# Substitutions in a nanobody against a Flavobacteriales HTH cro/C1-type domain-containing protein

Target sequence: MKKIFEIQTTQFDLEFINHIKTIRKEKNFTKDELSLAMGVAKSFVSNVESFTQRHKYSTRHIALLAKVFEFKNIADLLDFPTPQYDKIKVTVMQTMNKSGTKALSSQVMKIDPLNK

Starting nanobody, numbered sequentially along the chain: EVQLLESGGGEVQPGGSLRLSCAASGFTISTWSTSWYRQAPGKQREWVSTIITDGDTYYAESVKGRFTISRDNAKNTLYLQMSSLRAEDTAVYYCATREVASGDVSNSIVRVYWGQGTLVTVKP

Predicted complex (target, then binder):
Amino acid sequence: MKKIFEIQTTQFDLEFINHIKTIRKEKNFTKDELSLAMGVAKSFVSNVESFTQRHKYSTRHIALLAKVFEFKNIADLLDFPTPQYDKIKVTVMQTMNKSGTKALSSQVMKIDPLNK
Amino acid sequence: EVQLLESGGGEVQPGGSLRLSCAASGFTISTWSTSWYRQAPGKQREWVSTIITDGDTYYAESVKGRFTISRDNAKNTLYLQMSSLRAEDTAVYYCATREVASGDVSNSIVRVYWGQGTLVTVKP
């Protein structure tokens, strides 16, 4: 079963969340383990990594993440390309399991900049 | 290295047809989400069409019924068949691709890869 939906976010937040997720997996943290290591609510990282939630990393969280991942320089944590756009609307296609309770995959159908 | 190379653009009369091609290298086209975008002079780049990994296709309302996206997995090539062309379709057409996220991952976009574009001109 396929589910189409739109989210409104910034390109920076979307790309940063993915960047942190990559580092989290490389360092073998579960979402809950990273939340606990950061000293935040157990579900925080799970909510940030979800398409259906509004949670985002703040500047305070950047400092916490750099410490947890053992970066000496915060700039090294932020080593990814400058976004092309600010606000964006992302249209996502999710392929769901048989019961419709879990996404098996997510594909971006389109990205629309909201501001020039 | 992921690369996309568009071709097939040109001049055409209103009501005419063109087929655009996008040769992909550095990834297998059937395992990534691939799209066409276009940009007319003085306008923002706009989405035209997407084909997802299982072969399902999606279109902007302005092109539904006139454009068909497809791919040839053996040639690792994306196509856009355009028919009933109008002056408003005049634009540089770009192909784009993105990795597919496993599971419910809102940040599946690690990187958008773009081609150089191919110009389509529909004469007034």

All structures and outcomes described here are computed predictions, and none has been verified by measurement.

## CDR3 and the neighboring loops

Following D56K/V100A/S102T, the complex is predicted to be less stable than with the starting design, which remains the running best. Binder D56 originally forms a salt bridge with target K2, and binder V100 rests against target Q107. The variant cannot be placed reliably, but lysine probably turns attraction into repulsion, while alanine offers less packing surface.

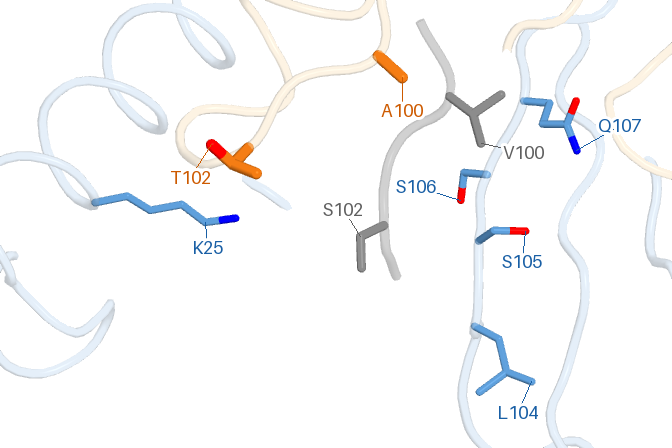
V100A/S102T on the earlier pose near target L104, S105 and Q107, with old side chains gray, new ones orange and target residues blue. Here and below, any dashes link polar atoms that lie close in one sampled model; some don't hold up in repeat predictions, and the text doesn't count them.

The binder carrying T31R/V105D/N107D far outperforms the running best in predicted binding and takes its place. Binder V105 only grazes the target, whereas D105, in a shifted pose, forms salt bridges with target K25 and K31. Binder residue 107 leaves target I17 to hydrogen-bond with target S50, T52 and Q94, while binder residue 31 makes no steady contact before or after. The new polar pairings plausibly explain the gain, although no substitution is tested alone.

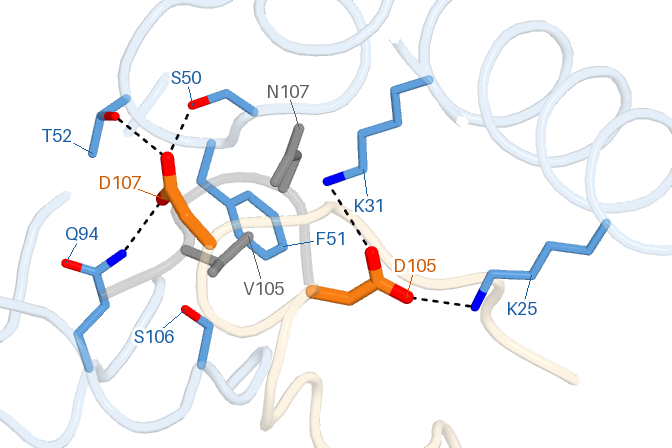
V105D/N107D near target K25, K31, S50, T52 and Q94, with the old binder overlaid on the new pose.

The S33D/D104L/V110A variant looks like a large step backward in the model, with no dependable pose. In the running best, binder S33 hydrogen-bonds to target Q107, and a charge may be unwelcome there. Binder D104 only brushes target K31, and binder V110 bonds to target N18 through its backbone, so their contacts explain little.

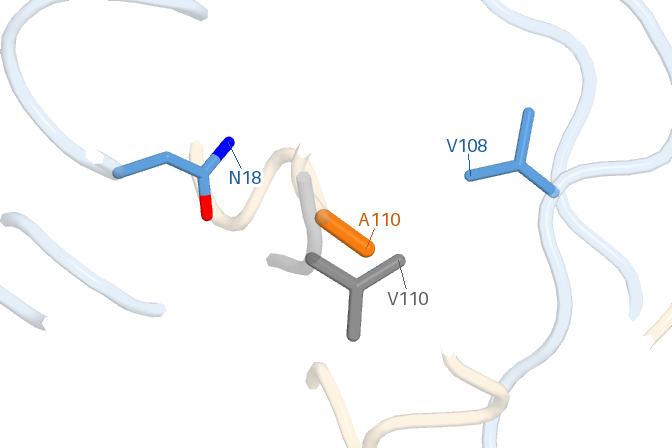
V110A on the earlier pose, beside target N18 and V108.

With S35T/S102R, predicted binding deteriorates sharply. Before and after, binder residue 35 only skims target M109, and binder residue 102 skims target L104 and S105. These contacts do not explain the loss, but the pose shifts and binder R98 loses its hydrogen bonds to the backbone of target V108 and M109.

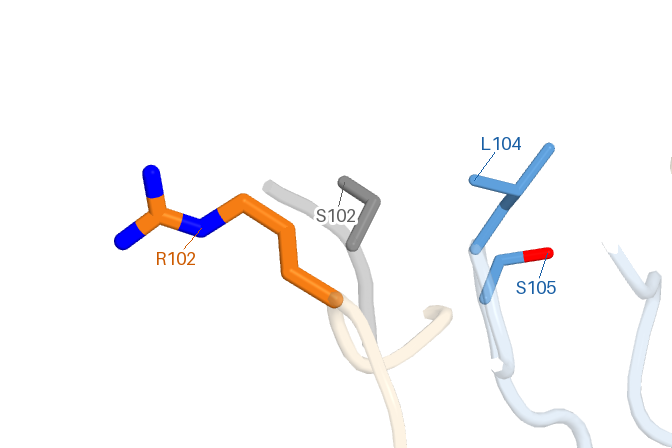
S102R beside target L104 and S105.

Following T50F/V100S/S108H, the modelled complex is less stable. Binder F50 lies against target M109 and K110 but lacks the hydroxyl that bonded to the target M109 backbone, and binder S100 scarcely reaches target Q107. Binder H108 gains packing and hydrogen bonds around target K21 and E49 as the pose shifts. The added contacts apparently fail to repay those given up.

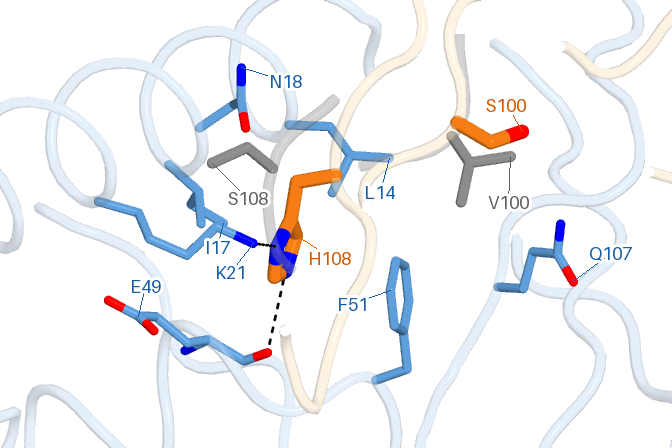
V100S/S108H near target N18, K21, E49 and Q107, with the old binder overlaid on the new pose.

The binder carrying I52E/T53D/I109F falls far short of the running best in predicted binding and has no reliable placement. Binder I52 normally covers target M93, Q107 and M109, with binder T53 alongside, so two acids probably suit this partly nonpolar patch poorly. Binder I109 nestles among target L14, I17 and F51, where a rigid ring may not fit.

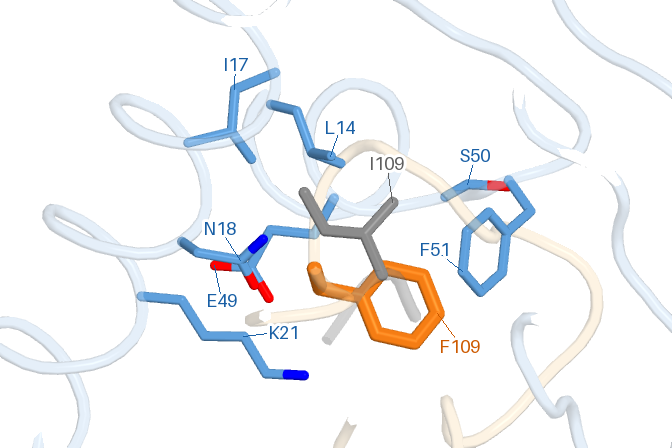
I109F on the earlier pose, among target L14, I17, N18 and F51.

## CDR3 between the target's helices and strands

The V100Y/S106F/R111A variant looks like a major setback in the prediction and yields no trustworthy pose. In the running best, binder S106 hydrogen-bonds to the backbone of target A103, which a phenylalanine side chain cannot do. The packing of binder V100 on target Q107 and of binder R111 on target N18 may also suffer.

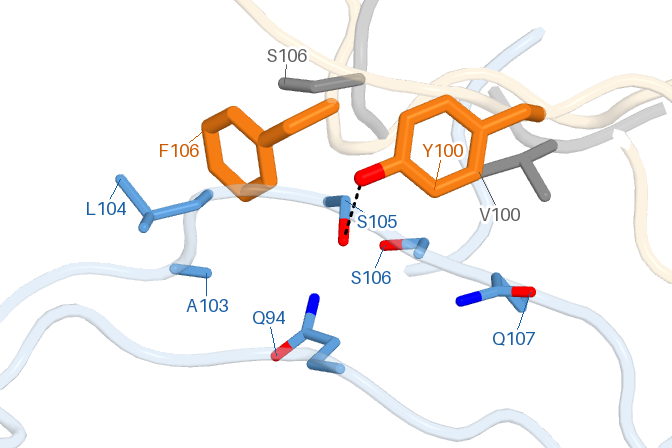
V100Y/S106F near target A103, L104, S106 and Q107.

With D104S/D105T/S106R, computed binding deteriorates greatly, and the pose is uncertain. Threonine cannot replace the salt bridges from binder D105 to target K25 and K31, and arginine is much longer than the serine beside target A103. Removing two acids and adding a base probably also makes the loop a poorer partner for the target lysines.

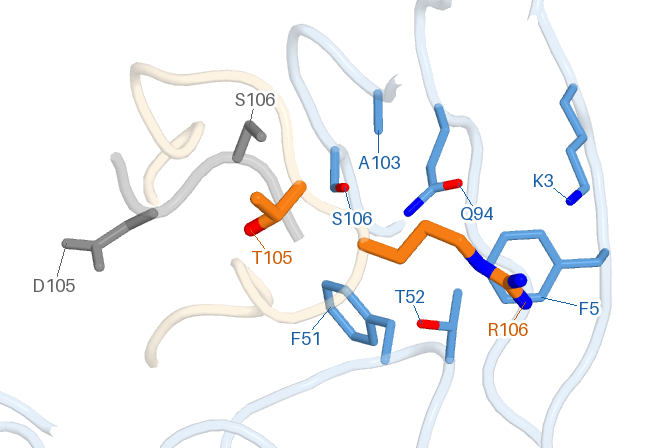
D105T/S106R on the earlier pose, near target F51, T52, Q94 and A103.

Following I109H/V110N/R111H, the complex is expected to be much less stable, and no clear pose emerges. Histidine puts a polar ring where binder I109 meets nonpolar target L14, I17 and F51, a likely cost. Binder V110 and R111 hold target N18 through backbone hydrogen bonds, which new side chains could disturb by reshaping the loop.

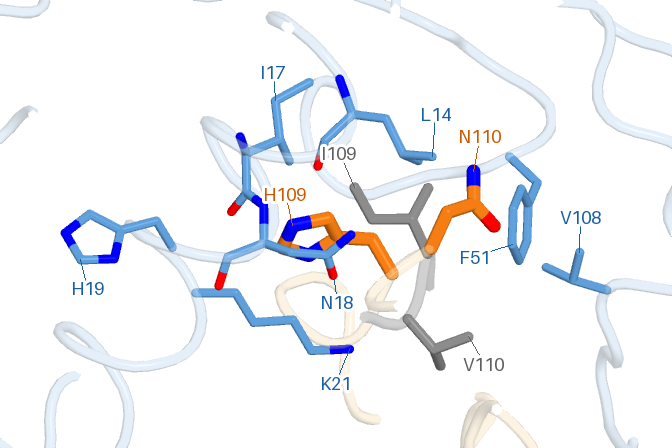
I109H/V110N on the earlier pose, near target L14, I17, N18 and F51.

The binder carrying S33D/R98Y/G103M greatly underperforms the running best in the model and cannot be positioned with confidence. At stake are the hydrogen bonds from binder S33 to target Q107 and from binder R98 to target V108 and M109. Binder G103 hardly meets target L104, but glycine may permit a turn that methionine resists. The three effects cannot be separated here.

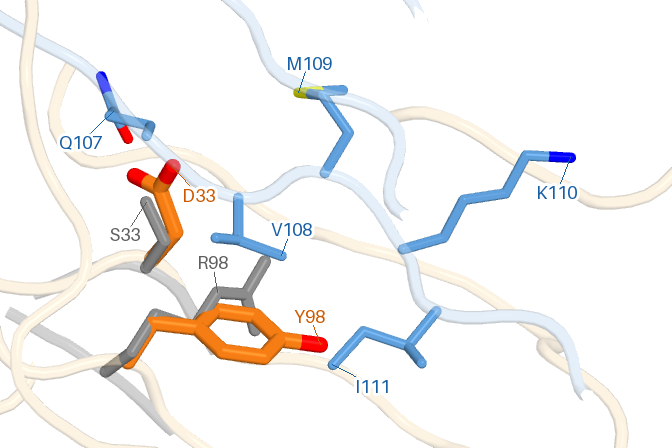
S33D/R98Y on the earlier pose, along target Q107 to I111.

The R98F/D107N variant looks like an improvement in predicted binding and becomes the running best. Binder F98 gives up arginine's hydrogen bonds but extends its packing from target V108 to I111, a nonpolar pair that plausibly suits a ring. Binder N107, the starting residue, keeps the hydrogen bonds to target S50, T52 and Q94, so that network does not require a charge.

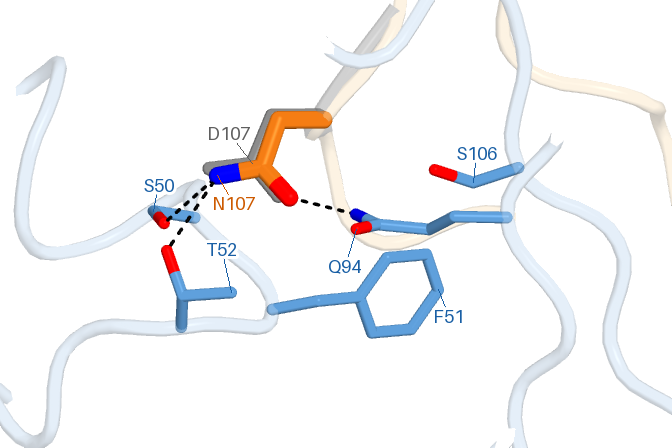
D107N beside target S50, F51, T52 and Q94.

With D105Q/S106F, predicted binding falls steeply. Binder Q105 loses the salt bridges to target K25 and K31, and binder F106 merely leans on target A103, without serine's bonds to target A103 and S106. In the shifted pose binder D104 pairs with target K25, apparently too little to compensate.

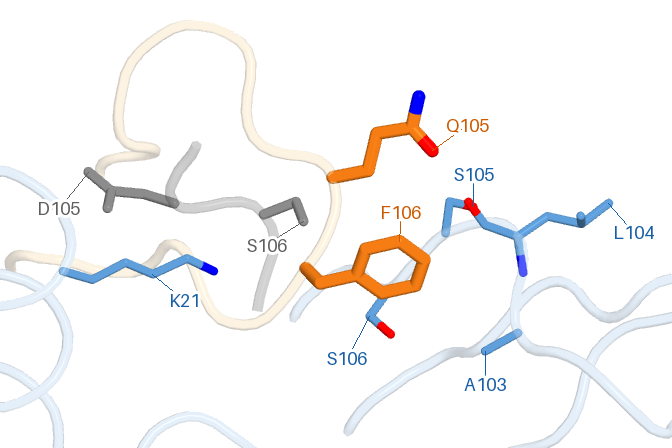
D105Q/S106F near target A103 to S106, with the old binder overlaid on the new pose.

Following S106R/N107T, the computed complex is far less stable. Binder R106 finds no lasting partner, and binder T107 loses the hydrogen bonds to target S50, F51, T52 and Q94. Because binder D105 is unchanged, the result suggests that this small polar pair matters in its own right.

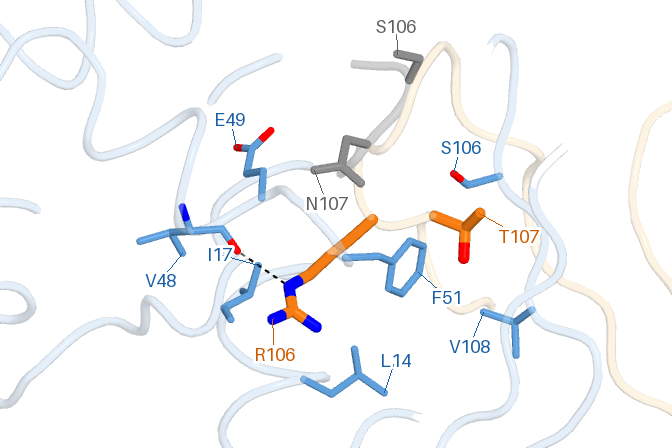
S106R/N107T near target E49, F51 and S106, with the old binder overlaid on the new pose.

## Around target Q107, M109 and K21

The binder carrying S33F/V100N trails the running best by a wide margin in predicted binding. Binder F33 trades a hydrogen bond to the target V108 backbone for packing against target M93, Q107 and M109, while binder N100 still meets target Q107. Binder T50 and T53 both lose contacts, suggesting that the ring crowds its neighbors.

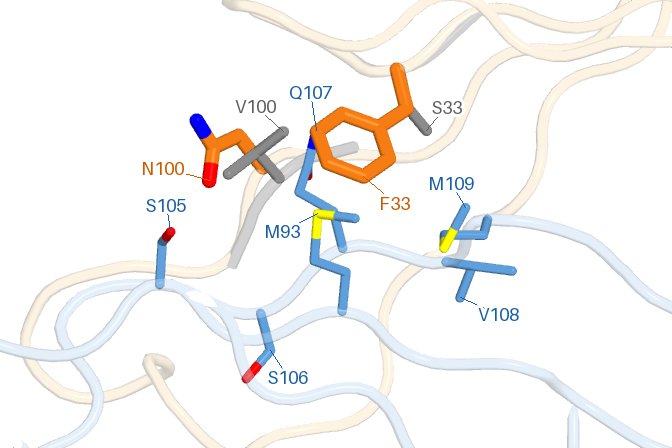
S33F/V100N beside target M93, Q107, V108 and M109.

The Y58D/F98Y/A101D variant looks like a step forward in the model and becomes the running best. Binder residue 101 exchanges a backbone hydrogen bond with target S106 for a salt bridge with target K21. Binder Y98 keeps the packing on target V108 and I111, whereas binder D58 largely gives up contact with target M93 and M109. The new charge pair may outweigh that loss, but its share is not isolated.

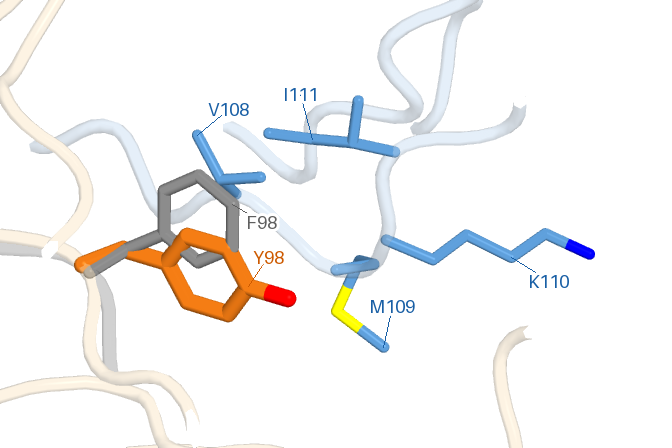
F98Y beside target V108 and I111.

With V100E/S108M/V110R, predicted binding deteriorates severely, leaving no credible pose. Methionine lacks the hydroxyl with which binder S108 bonds to target K31, and glutamate puts a charge where binder V100 packs against target Q107. Binder R110 may also be repelled by the lysine-bearing helix around target N18.

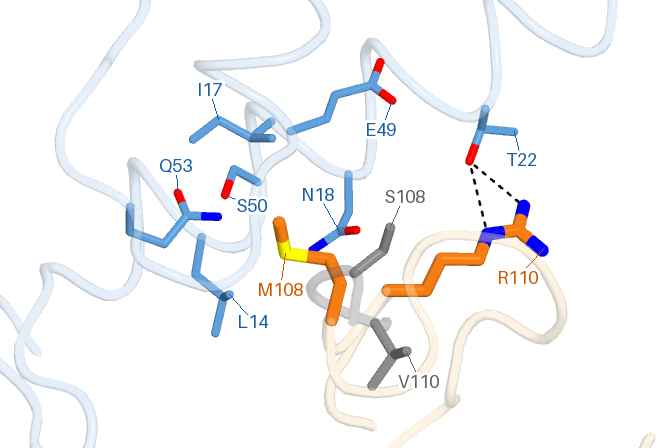
S108M/V110R near target I17, N18, T22 and E49.

## What the target wants from a binder

The best design overall differs from the start by T31R/Y58D/R98Y/A101D/V105D and is predicted to bind far better, with a confidently modelled interface.

Final sequence: EVQLLESGGGEVQPGGSLRLSCAASGFTISRWSTSWYRQAPGKQREWVSTIITDGDTDYAESVKGRFTISRDNAKNTLYLQMSSLRAEDTAVYYCATYEVDSGDDSNSIVRVYWGQGTLVTVKP

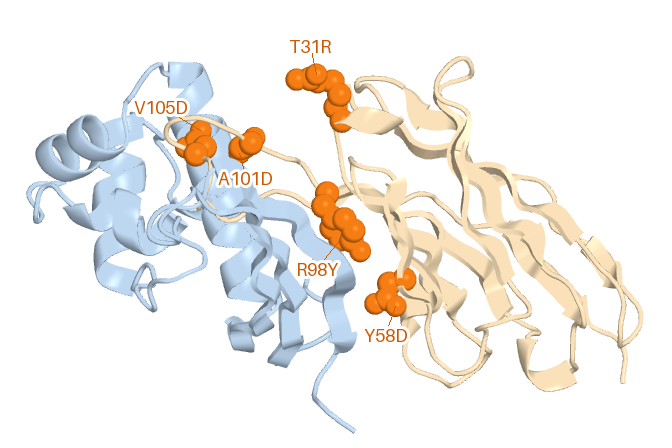
The final complex, with the target pale blue, the binder pale orange and side chains that differ from the start as orange spheres.

The predictions favor acids at binder positions 101 and 105, facing target K21, R24, K25 and K31. They favor an aromatic ring at binder position 98 against target V108 and I111, and branched nonpolar side chains at binder I52, V100 and I109. Compact polar residues supply hydrogen bonds: binder S33, T50 and S106 to the target backbone, and binder N107, or aspartate there, to target S50, T52 and Q94. Binder D54 and D56 pair with target K2.

The predictions disfavor bulky replacements for those small hydrogen-bonding residues, polar groups at the nonpolar packing sites, and removal of the salt-bridging acids. Because every variant combines substitutions, these preferences for individual positions remain inferences.